# Fitting an antibody to a charged, helical site on an ACT domain protein

How does an antibody grip a surface where oily side chains lie among acids and bases? It must cover the nonpolar groups while leaving each charge a partner or access to water. That is the problem at this largely helical site on an ACT domain-containing protein from Azotobacter chroococcum.

Target: MRIKILCQNRVGLLRDILDLLLESGVDVVRGEVGGEQGEAIYLACPDLVDQQLQALMPRLKGIGGVSEVEPLPGERRCGDADALPGGFSLDGSLGEIVGRFEKAVLQRLLGEYPSSRLLARRLGVSHTTIANKLRQHGLGRE

Starting antibody Fv: VH: QVQLQQPGSELVRPGASVKLSCKASGYGFGIFLEHWVKQRPGQGLEWIGNIKSKKGRTNYNEKFKRKATLTVDTSSNTAYMELSSLTSEDSAVYFCTVIVMEYWGQGTSVTVSS VL: DVVMTQTPLSLPVSLGDQASISCRSSQSLDDEDYPPKVHWYLQKPGQSPKLLIYKVSIRISGVPDRFSGSGSGTDFTLKISRVEAEDLGVYFCSQSDIRGATFGGGTKLEIK

In silico complex, binder last:
């Protein structure tokens, strides 16, 4: 199954989602960030079925920033677009996965919020935190 | 609703084995990690291990690796824990739990008595 | 292996008191800017444990707001602002990861 998570993106959102899914035993094999401001997260969970998604729903919707969670109709739509600019690999440690997601979100938001000060306001964190993350991901100036 | 059903008690002899069951309902196929936890009378909780319901991938607490064997039957949506070579130290309540240990069975009280 | 040490082992209170329970890990549980996977449970006599607080501070649905969790690094705290009779029992902290979990030794919240 693939699921679509509508969200108001924040620092730590994907981490909280993956913590719940992976510690519950749900395998996630692919992710993608959608929307102009990263307000959609698509996760490919191959073994997940409707009844199990409904069992997780209260916890998923309880994650701060999550507004809707829905199964996606059809098959292989996300898999056909593995190379989409918003796609991210689930290889490596959880920290590495979350880092790739952060980079994808920051890249999208830099188009509308081109400074660390504007990004900090948009994401609800300190200017210093955003400056450090931009530098960490190679999105800041030298 | 997510529910886990366990038998109430088991009386067993030292040196024997016992196979404890945990039947899940309220979610279809058991893809969730099923955890087992031991509680001796008047003592805390000890994590024994977990199993992913399909294909039986397991992780064990090293303390229980030679004591407990976790299996699943996906057709009946039931997890099992077999405890071997029972001693009085194995007398305890054994719980199963799922979804980051949010949903718990009522526990099975195992009494090892000669 | 992470060891979780709870204090106190017994906490006698009067109804309406504030209660505070401490949990210390043998090593830092910090993971960059993310909350550690430290959880709090209540077990009433003859019952299974009930999850109260997930990942340091997130209350599970239906848990009253008089329960609050906090902490980072090695030090974690559960607070109950006004103890009610239904809050009596044994409290456990835990930490988890994908490979397993460990529990604190428990704190019995009981009437003076």

All structures here are computer models, and all binding outcomes are predictions rather than measurements. Numbering runs sequentially along each chain. Antibody residues are marked heavy-chain or light-chain, and the starting design is the first running best.

## 1. Heavy-chain L33Y and light-chain D33G

Is this pair likely to make the binder stickier toward the target? Yes, it is predicted to be stickier, and both substitutions carry forward.

In heavy-chain CDR-H1, tyrosine keeps leucine's backbone hydrogen bond with target S24 and still rests against G25, though it no longer packs against S24. In light-chain CDR-L1, glycine gives up a salt bridge to target K133. Heavy-chain I99 gains contact with target A55 as heavy-chain F32 loses it. These shifts do not clearly explain the gain.

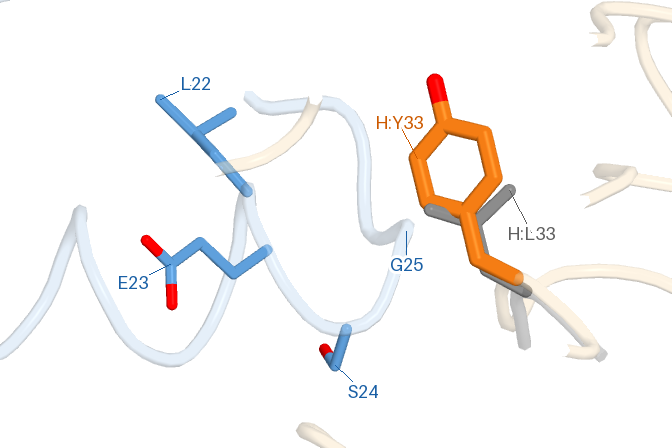
Heavy-chain L33Y beside target L22, E23, S24 and G25, with the old side chain gray, the new one orange and target residues blue. These views use one predicted model apiece and draw its polar contacts as dashes; some don't hold up in repeat predictions, and the text doesn't count them.

## 2. Heavy-chain F32L, I99D and E102W

Suppose someone swaps in these three. Is that an upgrade for binding? No, the prediction is a large downgrade.

In the running best, heavy-chain F32 nestles against target S24, V26, Q52 and L56. In CDR-H3, heavy-chain I99 touches target A55, and heavy-chain E102 pairs with target R59. The variant yields no reliable bound structure. Shrinking a hydrophobic anchor, charging a nonpolar contact and removing a salt bridge could each contribute.

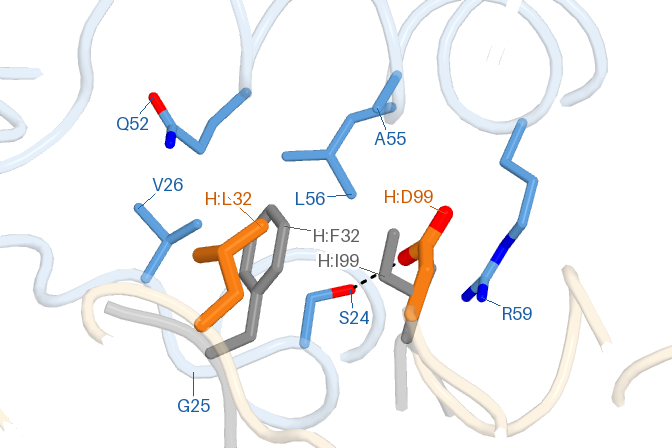
Heavy-chain F32L and I99D with target S24, V26, Q52, A55, L56 and R59.

## 3. Heavy-chain I31H and light-chain Y34R

Where does this variant land relative to the running best? Below it in predicted binding.

Heavy-chain H31 hydrogen-bonds to the backbone of target D47 but loses isoleucine's packing against V26, D47 and L48. Light-chain R34 trades tyrosine's hydrogen bond to target E102 for a salt bridge to D16, bringing positive charge close to target R15. Lost packing and repulsion may outweigh the new bonds.

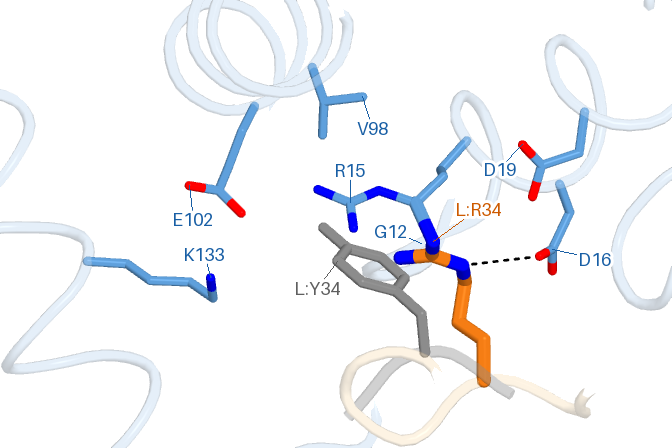
Light-chain Y34R with target G12, R15, D16 and E102.

## 4. Heavy-chain F32M and Y33P

Are these substitutions likely to make the binder stickier? No, it is expected to be far less sticky.

The models cannot place this variant with confidence, so its contacts are unknown. Methionine replaces a rigid ring with a flexible chain. Proline lacks an amide hydrogen and constrains the loop, which may disrupt the backbone bond with target S24.

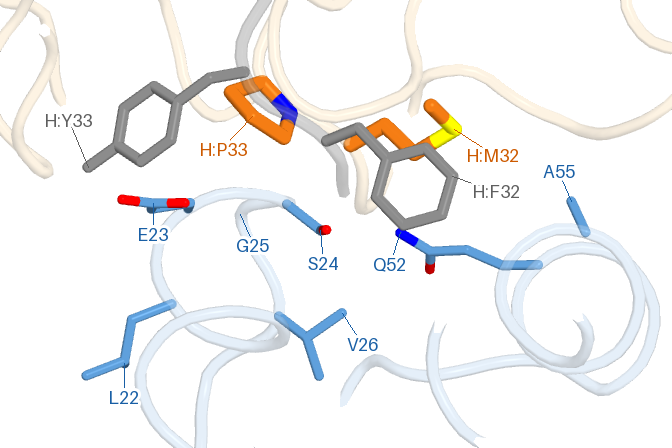
Heavy-chain F32M and Y33P with target S24, G25, V26 and Q52.

## 5. Heavy-chain I31V and Y33L

Would swapping in this pair be an upgrade? No, it is a predicted downgrade.

Heavy-chain V31 reaches the same target residues as isoleucine: V26, D47, L48 and Q52. Heavy-chain L33 keeps the backbone bond and regains packing against target S24. The contacts offer no clear reason for the decline.

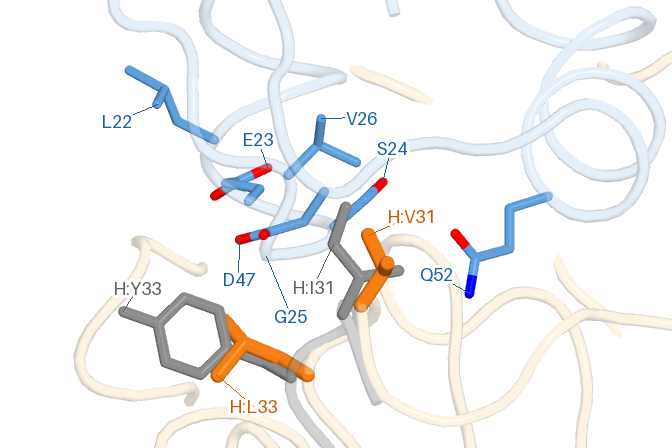
Heavy-chain I31V and Y33L with target S24, G25, V26, D47 and Q52.

## 6. Heavy-chain F32N and light-chain K55R

How does this variant compare with the running best? Its predicted binding falls far below.

No trustworthy complex emerges. Light-chain K55, in CDR-L2, bridges target D16 and D19, and arginine keeps that charge in a bulkier form. Small, polar asparagine seems the likelier problem, since it replaces a ring lying against target V26 and L56, but neither substitution is tested alone.

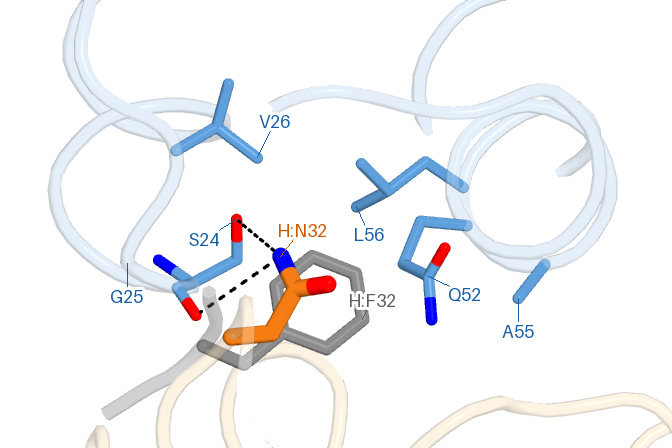
Heavy-chain F32N with target S24, V26, Q52 and L56.

## 7. Heavy-chain I31V and V100A

Is this combination likely to be stickier? Yes, the models predict so, and both substitutions are kept.

Heavy-chain V31 again preserves isoleucine's contacts. In CDR-H3, heavy-chain V100 packs against target L20, E23 and S24, whereas alanine only grazes them. Light-chain K37 also loses its salt bridge to target E23. Since I31V appears in the weaker variant 5 too, alanine may be the helpful change, perhaps by easing crowding.

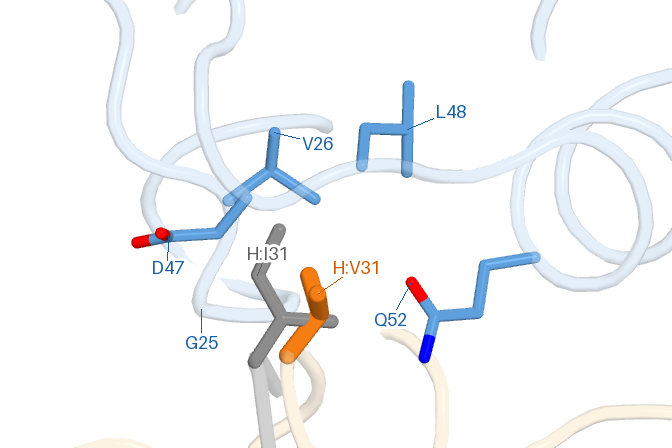
Heavy-chain I31V with target V26, D47, L48 and Q52.

## 8. Heavy-chain V31R and Y33I

Suppose these two go in. Does binding get an upgrade? No, the models point to a downgrade.

Heavy-chain R31 touches target V49 and makes a backbone hydrogen bond to Q52, but abandons valine's contacts with V26, D47 and L48. Heavy-chain I33 retains the backbone bond with target S24. A long, charged side chain may fit poorly where valine sits, though losing tyrosine could matter too.

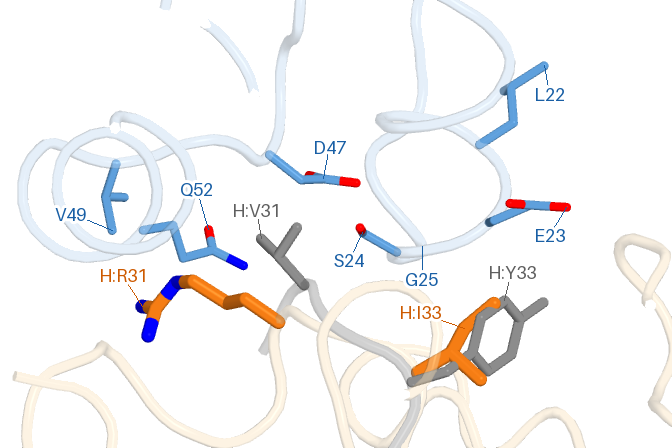
Heavy-chain V31R and Y33I with target S24, G25, D47, V49 and Q52.

## 9. Heavy-chain F29T with light-chain I98V and A101S

Where does this trio land against the running best? Above it in predicted binding, so all three carry forward.

Heavy-chain F29 only brushes target Q52, and threonine makes no lasting contact. In CDR-L3, light-chain V98 keeps isoleucine's contact with target E23 but loses L22, while light-chain position 101 has no steady partner either way. Heavy-chain K52 switches its salt bridge from target D27 to D47. The source of the gain is unclear.

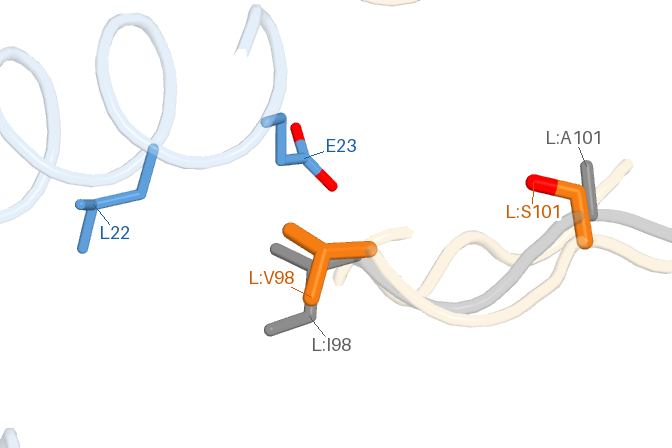
Light-chain I98V and A101S with target L22 and E23.

## 10. Heavy-chain Y27F and light-chain K37R

Are these likely to add stickiness? No, the variant is predicted to be less sticky.

Heavy-chain position 27 skims target Q51 and A55 with either ring. Light-chain R37 keeps lysine's salt bridge to target D19 and adds one to E23, while remaining near the positive R15. The extra bridge brings no net gain, and the contacts leave the drop unexplained.

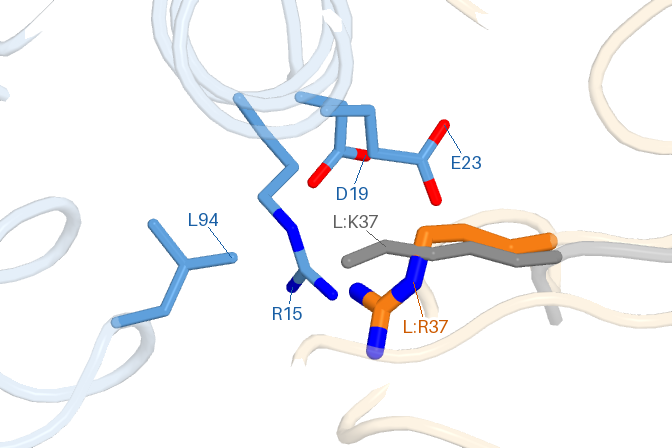
Light-chain K37R with target R15, D19 and E23.

## 11. Heavy-chain Y27K and A100V

Would this swap count as an upgrade? No, it is computed to be a steep downgrade.

Heavy-chain K27 reaches target V49 and forms a backbone hydrogen bond to Q51, while heavy-chain G28 loses its own bond to Q51. Heavy-chain V100 presses on target E23, which alanine only skims. The result fits a preference for alanine, but the altered CDR-H1 contacts could matter as much.

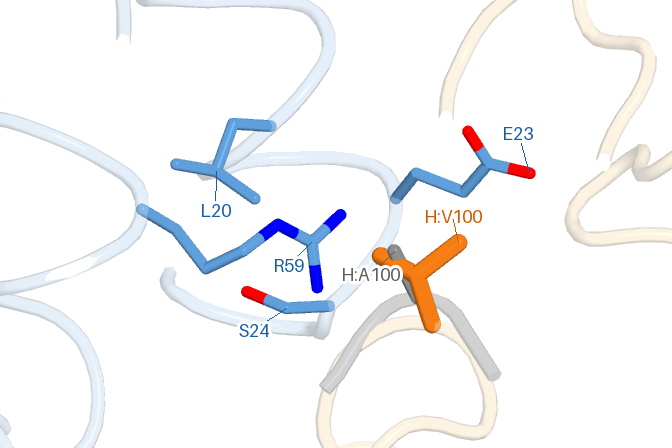
Heavy-chain A100V with target L20, E23, S24 and R59.

## 12. Heavy-chain F32L and light-chain K37T

Where does this pair leave the design? Far below the running best in predicted binding.

Heavy-chain L32 keeps phenylalanine's contacts except target A55, but offers less surface. Light-chain T37 still touches target D19 and E23, yet cannot form lysine's salt bridge to D19. A looser hydrophobic fit and a lost charge pair may both count.

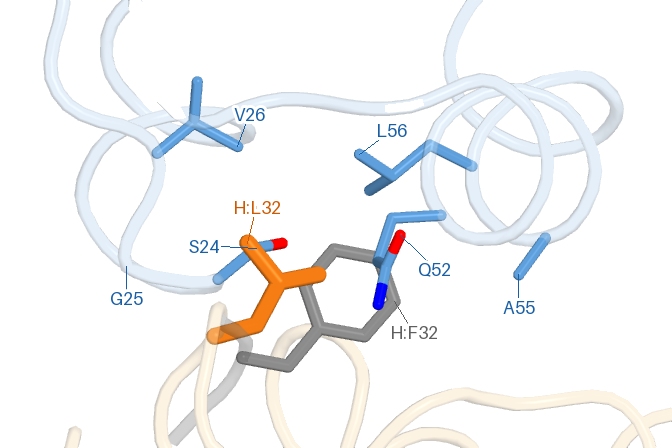
Heavy-chain F32L with target S24, V26, Q52, A55 and L56.

## 13. Heavy-chain K54N and light-chain G100S

Is this variant likely to be stickier? Yes, it is expected to be, and it becomes the running best.

In CDR-H2, heavy-chain position 54 hardly reaches target D47 with either side chain. Light-chain position 100, in CDR-L3, has no steady target contact before or after. Nearby, heavy-chain K52 gains packing against target G25 and light-chain V98 against L22, suggesting an indirect effect through loop shape.

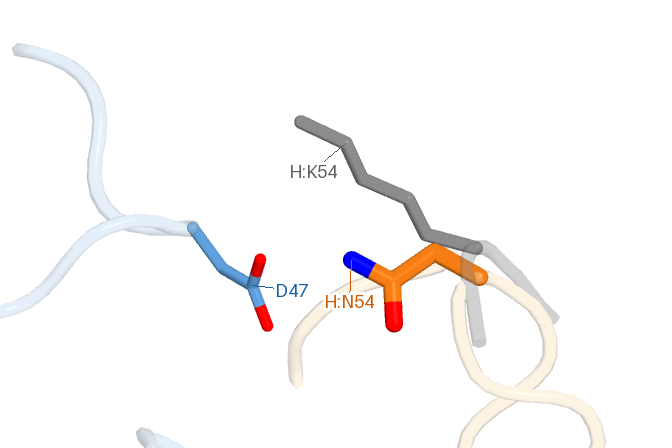
Heavy-chain K54N with target D47.

## 14. Heavy-chain G26A and Y33H

Suppose someone makes these two substitutions. Is that an upgrade? No, a downgrade is predicted.

Heavy-chain position 26 stays at the fringe of target Q51 and A55. Heavy-chain H33 keeps the backbone bond with target S24 and adds hydrogen bonds to the backbones of E23 and G25. Those bonds may not repay the cost of shedding water, or alanine may strain a loop that suits glycine.

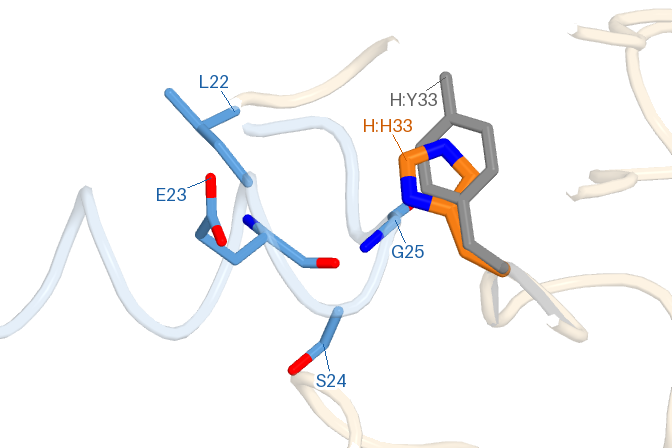
Heavy-chain Y33H with target E23, S24 and G25.

## What does this target want from a binder?

Variant 13 is the best overall, with a confidently modelled interface and predicted binding far better than the start. It carries heavy-chain F29T, I31V, L33Y, K54N and V100A, plus light-chain D33G, I98V, G100S and A101S.

Final design: VH: QVQLQQPGSELVRPGASVKLSCKASGYGTGVFYEHWVKQRPGQGLEWIGNIKSNKGRTNYNEKFKRKATLTVDTSSNTAYMELSSLTSEDSAVYFCTVIAMEYWGQGTSVTVSS VL: DVVMTQTPLSLPVSLGDQASISCRSSQSLDDEGYPPKVHWYLQKPGQSPKLLIYKVSIRISGVPDRFSGSGSGTDFTLKISRVEAEDLGVYFCSQSDVRSSTFGGGTKLEIK

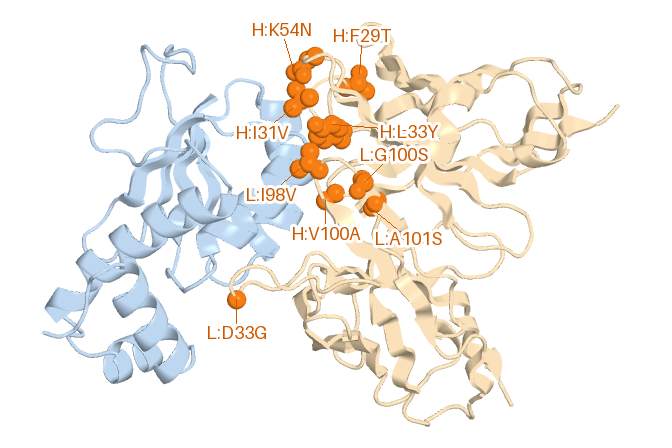
The final complex, with the target pale blue, the binder pale orange and side chains that differ from the start shown as orange spheres.

The predictions favor a compact CDR-H1 core: a small branched side chain at heavy-chain 31, phenylalanine at 32 against target V26, A55 and L56, and tyrosine at 33 with its backbone bonded to target S24. Small alanine appears to suit heavy-chain 100.

Around that core, they favor complementary charges. Light-chain K37 and K55 meet target D19, with the latter also reaching D16. Light-chain D31 pairs with target R15, and heavy-chain E102 with target R59. Heavy-chain K52 and K55 engage target D47, heavy-chain R57 meets target D27, and light-chain Y34 hydrogen-bonds to target E102.

The predictions argue against replacing heavy-chain F32, putting proline or bulky polar residues in the core, and adding positive charge beside target R15. They also show that extra polar bonds need not improve a design. Because substitutions always come in groups, each preference remains an inference.